Client: My target is a 4,5-dioxygenase from Pseudomonadota: MIPADPARRSGESPAVESWHAHVYFDAATRDAAWALRERIVATFGAAMQMGRFHERPVGPHPRWSYQVAFKPEEFARIATWLALHHDGLDVFLHPNTGDALTDHRDRAIWIGRSHVLDLAVLGG

My starting antibody Fv is: VH: QVQLVQSGAEVKKPGASVKVSCKASGYTFTNYYINWMRQAPGQGLEWMGWIDPFVASTKYADKFQGRVTFTLDTSISTAYMELSRLRSDDTAVYYCARYDHEDYIVDYWGQGTLVTVSS VL: DVVMTQSPLSLPVTLGQPASISCRSSQSLLDLNGDNLLHWYLQKPGQSPQLLIYKMSNRASGVPDRFSGSGSGTDFTLKISRVEAEDVGVYYCMQTFRGPHTFGQGTKLEIK

The two are predicted to dock like this:
């Protein structure tokens, strides 16, 4: 008996070009978020790109945030580290496949509590 | 000072290709997208798409899909736009602009590159 | 696609007088965080566009306070309280709420 190919699926899976992890915070947690940001930079250096520290909601994000961008080969290391060291801050991870709406709506990974995104800015 | 400096004017024949360069300075090149727009003589502005310098990912407006290619040389902080199979209605000034994809703002524009397509 | 409609398309103004330019979008540009993703640019004669107002009402660095933006959701207005000779050019609104990013047709401001 020839075993079925478990990787064959209806439709093709899109390539993941990169990942974003968004660290969420607010005025009360600003200092903790900044400290975590410095630890991420110190730990991962050139393995990621650190975005700006937003002290207001931007884009689809309902909270203050900063972005950590990284390539797929770094996912296991960075996601594991964030799961262990997020210090009670919520982290939203999504892939980048060229379909921003699907990436944020259907492919979200949350460390901590989830949040409602502004998906309308991603539609089109 | 943020600055985007584009390559000089080009004259091309129909069917040819053109490649416009856009050299960025005054900021970390990989932290912002580059948008490309064009403006036909006496007409308004038209968005062509963007490129993310961190991973070289691109988005092309449907009208240009298949004819336009955005590329990069991050070692010299430079973006390129190549448009192929040129037609006379591709005569326009082509602009690069910095796009803050985290805050959704196009803030700094290059000086423009006139591309003239004539037979 | 989000359609941006400007009026008027031609705006002759006497020096020192106010001017007002309208931009209407085919859908709301308001995000859940209260930002209107609508921006205004001035293209002076022979120059590239320059950012005047971002997110409806925020003046870009170095823009005089005689420029102001207002609106809600689908209706936006750029106002110049007292037009100066250096304000001559074509004004564009632009939305970045949804791809493809789109521009209004432009409003040519001239001193009469």
């Amino acid at each position: 008996m020839i075993p079925a190919d478990p990787a064959r699926r209806s439709g093709e899976s899109p390539a993941v070009e990169s990942w974003h992890a968004h660290v969420y915070f607010d005025a009360a947690t600003r200092d903790a978020a900044w400290a975590l940001r410095e630890r991420i930079v110190a730990t991962f250096g050139a393995a990621m790109q650190m975005g700006r520290f937003h002290e207001r909601p931007v884009g689809p994000h309902p909270r203050w945030s900063y972005q950590v961008a990284f390539k797929p080969e770094e996912f296991a290391r960075i996601a594991t580290w964030l799961a262990l060291h997020h210090d009670g801050l919520d982290v939203f991870l999504h892939p980048n496949t060229g379909d921003a709406l699907t990436d944020h709506r259907d492919r979200a990974i949350w460390i901590g509590r989830s949040h409602v995104l502004d998906l309308a800015v991603l539609g089109g | 000072q943020v600055q985007l400096v584009q390559s000089g004017a080009e004259v091309k024949k129909p069917g040819a290709s053109v490649k416009v360069s856009c050299k960025a300075s005054g900021y970390t090149f990989t932290n912002y997208y580059i948008n490309w727009m064009r403006q036909a003589p006496g007409q308004g502005l038209e968005w062509m798409g963007w490129i993310d310098p961190f991973v070289a990912s691109t988005k092309y407006a449907d009208k240009f899909q298949g004819r336009v290619t955005f590329t990069l040389d991050t070692s010299i902080s430079t973006a390129y736009m190549e448009l192929s199979r040129l037609r006379s209605d591709d005569t326009a000034v082509y602009y690069c602009a910095r796009y803050d994809h985290e805050d959704y703002i196009v803030d700094y524009w290059g000086q423009g590159t006139l591309v003239t397509v004539s037979s | 696609d989000v359609v941006m409609t400007q009026s008027p398309l031609s705006l002759p103004v006497t020096l020192g007088q106010p001017a007002s330019i309208s931009c209407r979008s085919s859908q709301s540009l308001l995000d859940l965080n209260g930002d209107n993703l609508l921006h205004w640019y001035l293209q002076k004669p022979g120059q590239s566009p320059q950012l005047l107002i971002y997110k409806m009402s925020n003046r870009a660095s170095g823009v005089p306070d005689r420029f102001s933006g207002s609106g809600s959701g689908t209706d936006f207005t750029l106002k110049i309280s007292r037009v100066e000779a250096e304000d001559v050019g074509v004004y564009y609104c632009m939305q970045t709420f949804r791809g493809p990013h789109t521009f209004g047709q432009g409003t040519k401001l001239e001193i009469k």

What does the site look like?

Consultant: The structures and all effects on binding are computed, not measured. H: and L: mark the antibody's heavy and light chains, each numbered sequentially; unprefixed residues are the target's. Acidic residues in CDR-H3 meet Arg52, His54 and Arg56, while CDR-H2 rests against Gln49, Ala69 and Phe70. The light chain covers the loop around Pro57 and the stretch from Asp118 onward.

Client: What does H:Asn31 to Gly do?

Consultant: The predicted effect is strongly positive, and this becomes the current lead. In CDR-H1, asparagine only grazes Gln49 and Met50, whereas glycine's backbone hydrogen-bonds to Arg52. H:Phe54 and H:Glu102 gain packing, although H:Thr30 and H:Tyr32 lose hydrogen bonds. Glycine may let the loop settle closer.

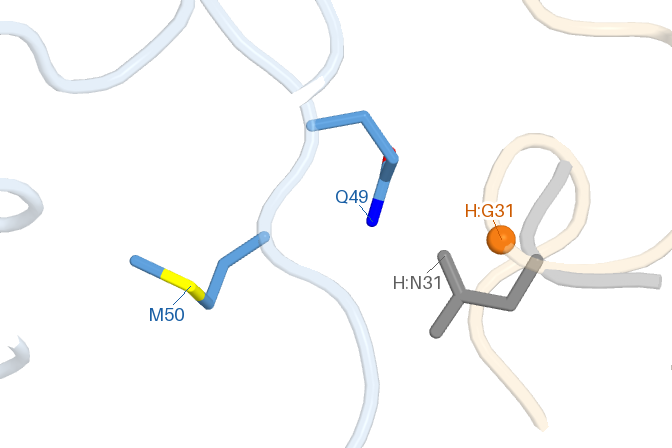
H:Asn31 to Gly near Gln49 and Met50, with the old side chain gray, the new orange and the target blue. Here and below, any dashes link polar atoms that lie close in one sampled model; the text counts only contacts that most of the models share.

Client: And next door, H:Tyr32 to Leu?

Consultant: That has a large negative predicted effect. The ring lies against Arg52, which leucine hardly reaches, and the H:Gly31 hydrogen bond disappears. A flat aromatic face probably suits arginine's guanidinium group better.

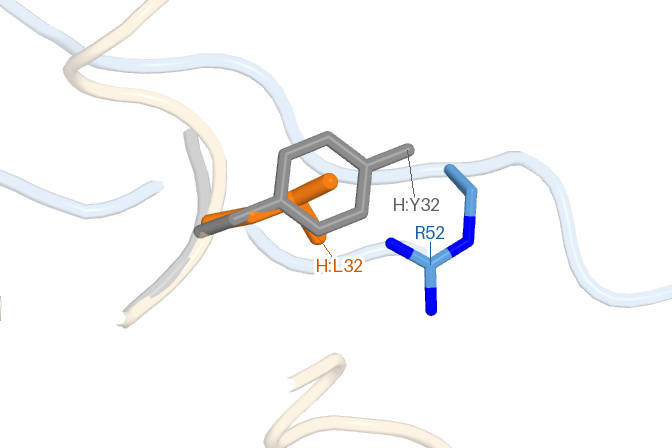
H:Tyr32 to Leu beside Arg52.

Client: What about H:Glu102 to Arg?

Consultant: The prediction is strongly negative. This CDR-H3 glutamate forms a salt bridge with Arg52 and hydrogen-bonds to its backbone and to His54. The variant has no reliable pose, but arginine would plausibly turn attraction into repulsion.

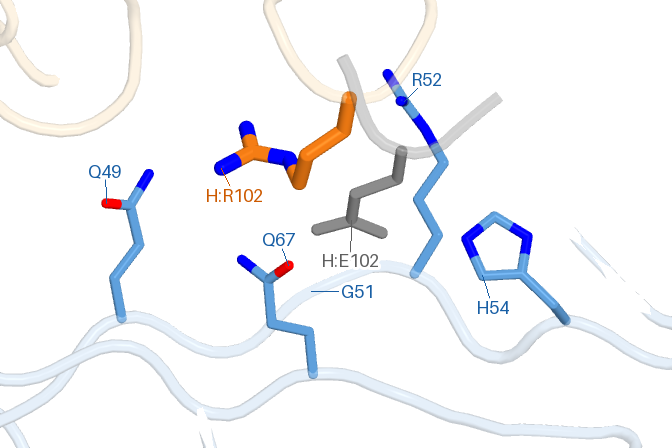
H:Glu102 to Arg among Gly51, Arg52, His54 and Gln67.

Client: How does H:Phe54 to Met fare?

Consultant: Its predicted effect is sharply negative. The CDR-H2 ring nestles against Met48, Gln49, Ala69, Phe70 and Lys71. With methionine the antibody cannot be placed confidently, suggesting that hydrophobicity without the ring's shape is insufficient.

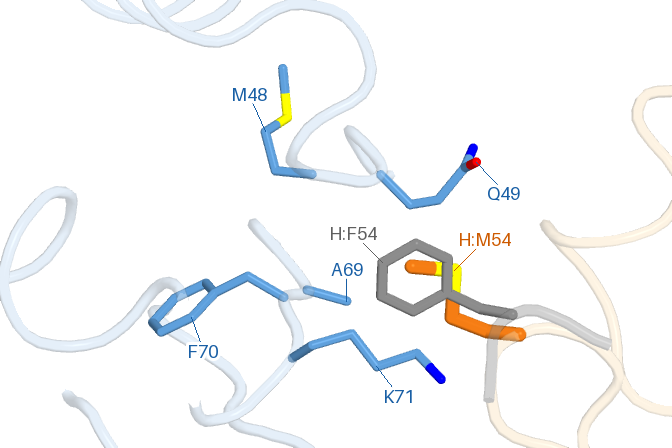
H:Phe54 to Met with Met48, Gln49, Ala69, Phe70 and Lys71.

Client: Suppose H:Asp103 to Gln comes with L:Asp31 to Tyr?

Consultant: Together they are strongly negative in the prediction. Glutamine removes the charge that pairs with Arg56, while tyrosine puts bulk in CDR-L1, where aspartate sits near Asp118. The resulting pose is uncertain, and neither replacement can be blamed alone.

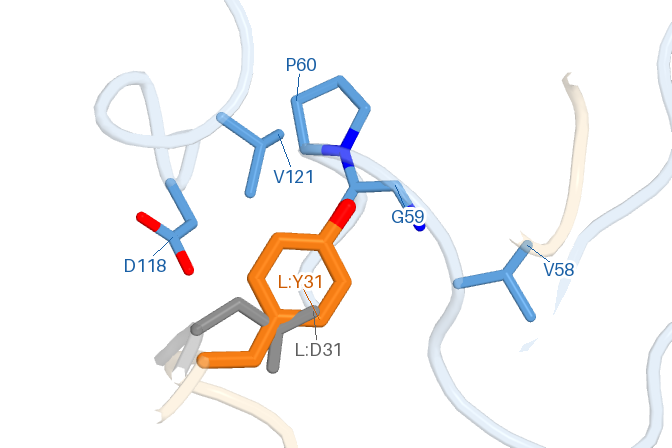
L:Asp31 to Tyr near Gly59, Asp118 and Val121.

Client: And H:Phe54 to Trp with L:Gly99 to Gln?

Consultant: The predicted effect is negative. Tryptophan keeps Met48 and Gln49 but loses Ala69, Phe70 and Lys71. In CDR-L3, glycine's faint touch on Gly124 gives way to no steady contact. A poor fit of the larger ring is plausible, though not isolated here.

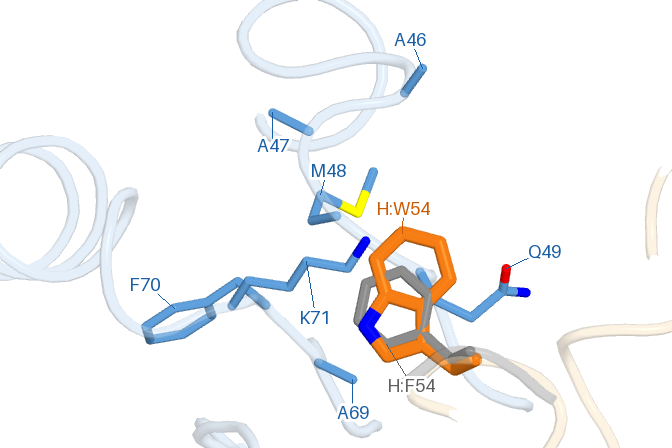
H:Phe54 to Trp near Met48, Gln49, Ala69 and Phe70.

Client: What if L:Gly99 to Gln accompanies H:Asp103 to Glu?

Consultant: The predicted effect is neutral, so the current lead stays. Glutamate preserves the Arg56 salt bridge and adds packing and a hydrogen bond with His54, while H:Phe54 loses Lys71. The glutamine again finds no lasting partner. Either acid seems acceptable opposite Arg56.

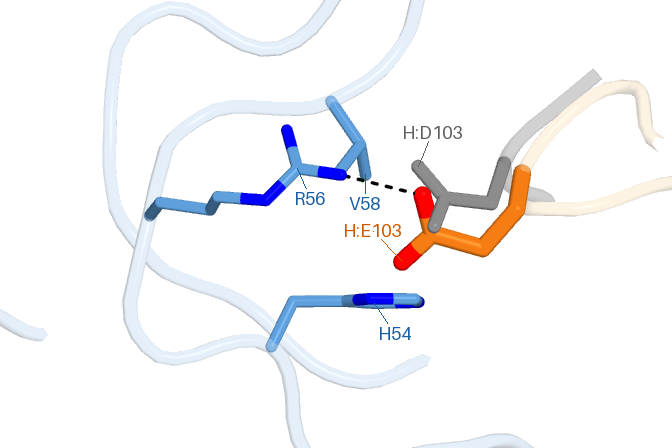
H:Asp103 to Glu with His54, Arg56 and Val58.

Client: What about L:Gly99 to Thr alone?

Consultant: Essentially no change is predicted. Threonine hydrogen-bonds to the backbone of Gly124, which glycine merely brushes. A bond to the target's last residue, probably mobile and exposed to water, may be worth little.

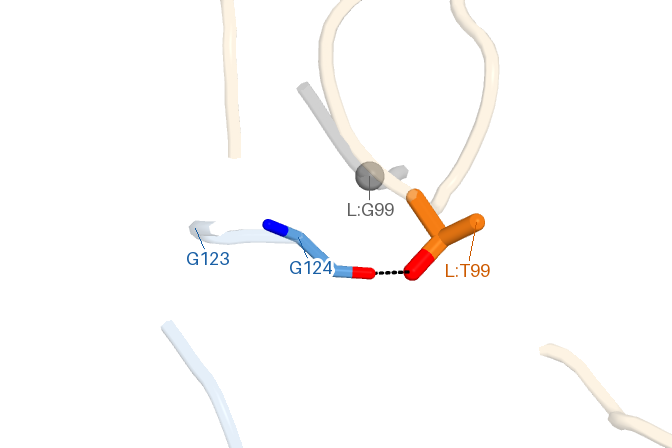
L:Gly99 to Thr beside Gly123 and Gly124.

Client: And L:Met56 to Ala with L:Gly99 to Gln?

Consultant: The predicted effect is positive, and both join the current lead. The contacts do not explain why. Neither methionine nor alanine at this CDR-L2 position steadily touches the target, glutamine only skims Gly124 as glycine does, and H:Phe54 loses Lys71. Credit belongs to the pair.

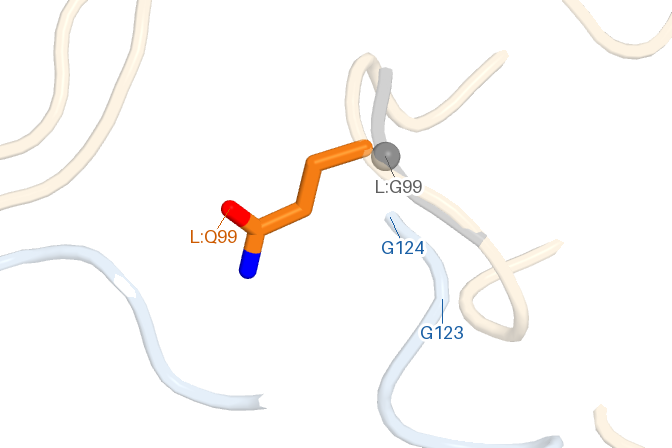
L:Gly99 to Gln beside Gly123 and Gly124.

Client: How about H:Val55 to Trp with H:Lys59 to His?

Consultant: This CDR-H2 pair has a large negative predicted effect. Valine fits against Ser18 and Lys71, while the lysine scarcely reaches Gly124. No dependable pose emerges; tryptophan may crowd the site, but histidine could also contribute.

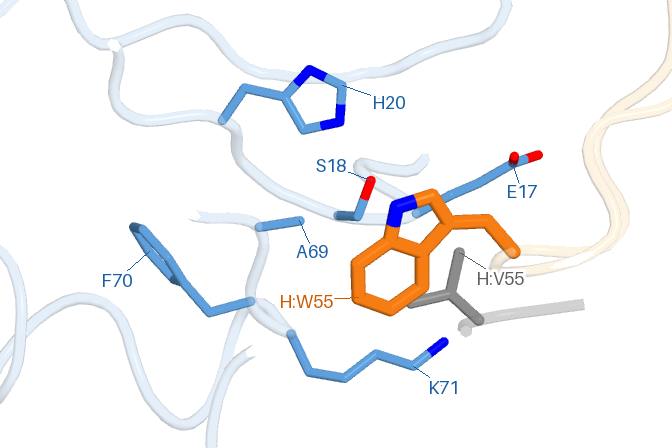
H:Val55 to Trp near Glu17, Ser18 and Lys71.

Client: What happens with H:His101 to Trp?

Consultant: The prediction turns strongly negative. This CDR-H3 histidine only lightly contacts Arg52 and Gln67, yet tryptophan leaves the pose unresolved. Its bulk might disturb the flanking H:Asp100 and H:Glu102, which both pair with Arg52.

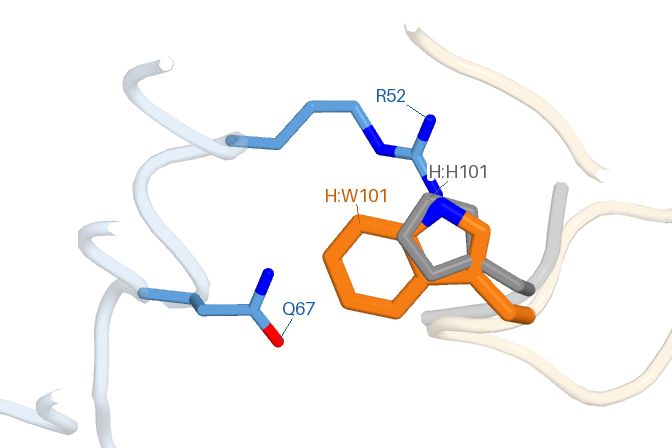
H:His101 to Trp near Arg52 and Gln67.

Client: And H:Val55 to His on its own?

Consultant: The predicted effect is heavily negative. Valine's packing against Ser18 and Lys71 gives way to an uncertain placement. The larger, more polar ring may not fit there.

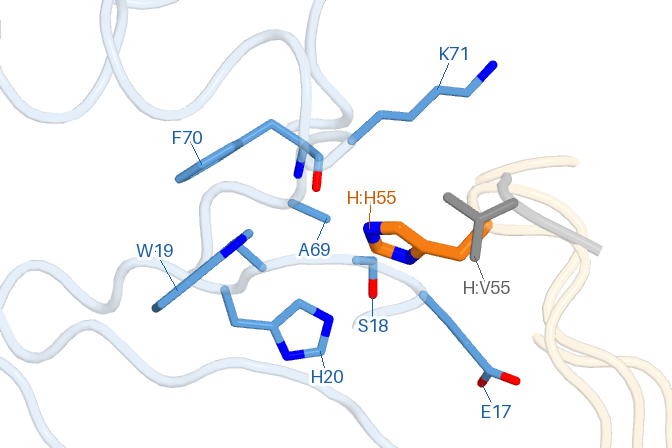
H:Val55 to His, laid onto the earlier design's pose, near Ser18 and Lys71.

Client: What of H:Tyr32 to Met with L:Phe97 to Trp?

Consultant: That variant is predicted to be negative. In CDR-L3, tryptophan keeps Val121 and adds Ala120. Methionine still lies against Arg52, but H:Gly31 loses its hydrogen bond and H:Glu102 its packing on Gly51. Both losses also occur with H:Leu32, which hints at the missing ring without proving it responsible.

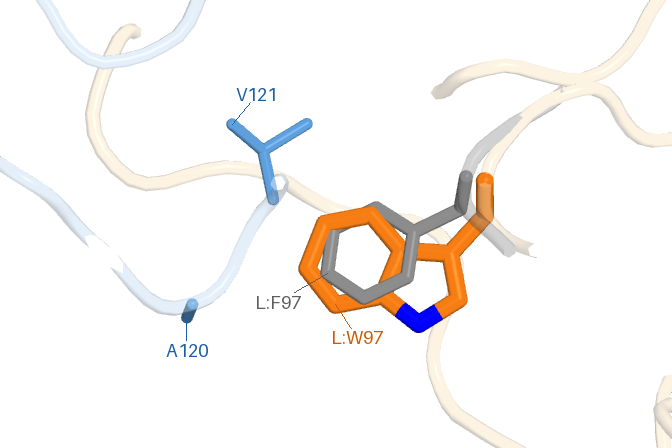
L:Phe97 to Trp beside Ala120 and Val121.

Client: And H:Tyr32 to Phe?

Consultant: The predicted effect is neutral, and tyrosine stays. Phenylalanine rests on Arg52 just as tyrosine does, and elsewhere L:Asp31 picks up Val121. The ring appears to matter more than the hydroxyl.

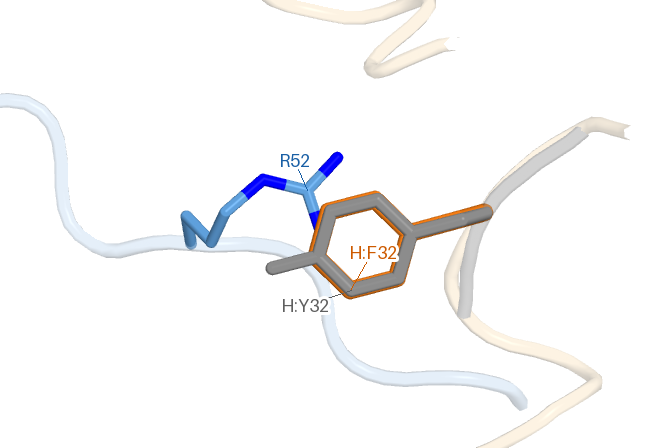
H:Tyr32 to Phe beside Arg52.

Client: What does L:Ala56 to Gly do?

Consultant: It leaves the prediction about level, so alanine remains. Neither residue has a steady target contact, and the methyl group seems dispensable.

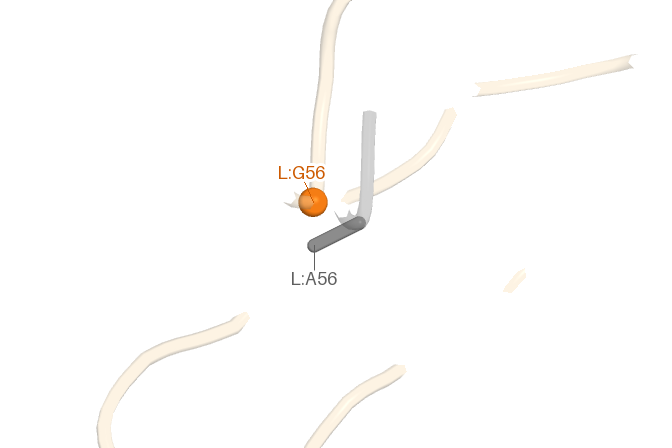
L:Ala56 to Gly, with no target residue close enough to draw.

Client: How does H:Val55 to Gln fare?

Consultant: A large negative effect is predicted. Without valine against Ser18 and Lys71, there is again no trustworthy pose. Glutamine, histidine and tryptophan are all larger, so limited space is a reasonable inference.

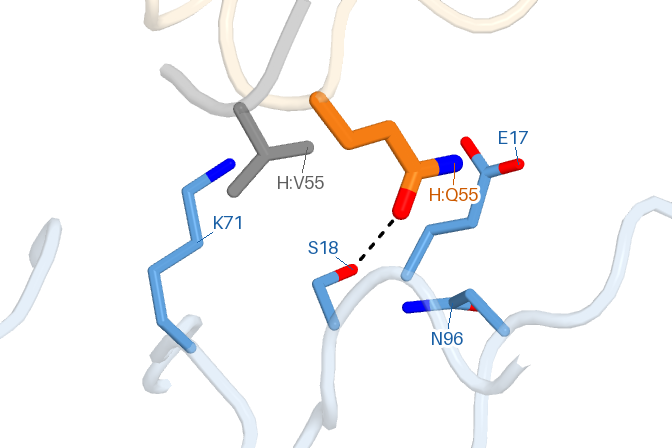
H:Val55 to Gln near Glu17, Ser18, Lys71 and Asn96.

Client: And L:Asp31 to Leu?

Consultant: The predicted effect is positive, making this the current lead. Aspartate sits near the similarly charged Asp118, whereas leucine packs against Gly59 and Val121. L:Asn33 also shifts a hydrogen bond from the backbone of Gly59 to that of Pro57. Relieved repulsion and added nonpolar contact probably both help.

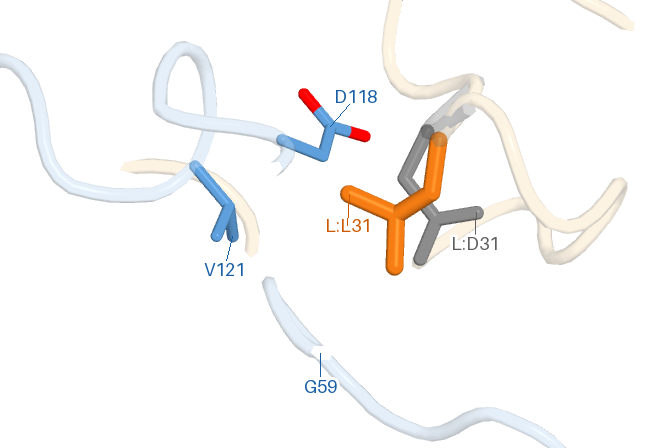
L:Asp31 to Leu with Gly59, Asp118 and Val121.

Client: Which design is best overall?

Consultant: That last variant, which carries H:Asn31 to Gly, L:Asp31 to Leu, L:Met56 to Ala and L:Gly99 to Gln. Its interface is confidently modelled, and the predicted effect relative to the start is strongly positive. Its sequence is: VH: QVQLVQSGAEVKKPGASVKVSCKASGYTFTGYYINWMRQAPGQGLEWMGWIDPFVASTKYADKFQGRVTFTLDTSISTAYMELSRLRSDDTAVYYCARYDHEDYIVDYWGQGTLVTVSS VL: DVVMTQSPLSLPVTLGQPASISCRSSQSLLLLNGDNLLHWYLQKPGQSPQLLIYKASNRASGVPDRFSGSGSGTDFTLKISRVEAEDVGVYYCMQTFRQPHTFGQGTKLEIK

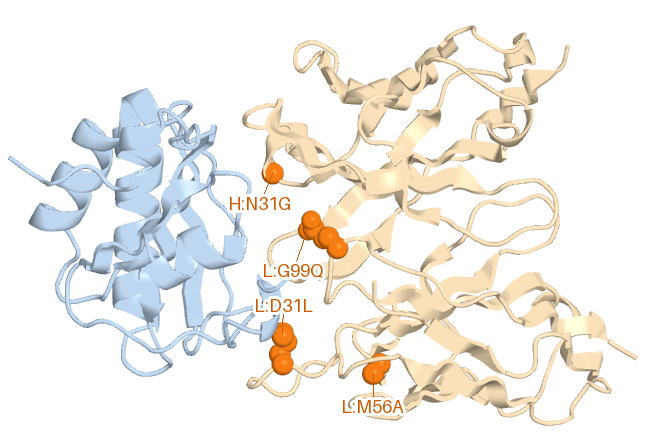
The final complex, with the target pale blue, the binder pale orange and side chains that differ from the start as orange spheres.

Client: So what does this target want from a binder?

Consultant: The predictions favor acids facing its arginines: H:Asp100 and H:Glu102 at Arg52, and aspartate or glutamate at H:103 for Arg56. Around Arg52 they also prefer glycine at H:31 and an aromatic ring at H:32. In CDR-H2, they favor phenylalanine at H:54 and compact valine at H:55. On the light chain, nonpolar L:Leu31 and L:Phe97 cover Val121. L:Ala56 and L:Gln99 are favored as a pair, for reasons the contacts leave open.

They argue against a positive charge at H:102, an acid at L:31 beside Asp118, larger side chains at H:55 or H:101, and removing the rings at H:32 or H:54. An extra hydrogen bond at the edge of the site does not by itself improve predicted binding.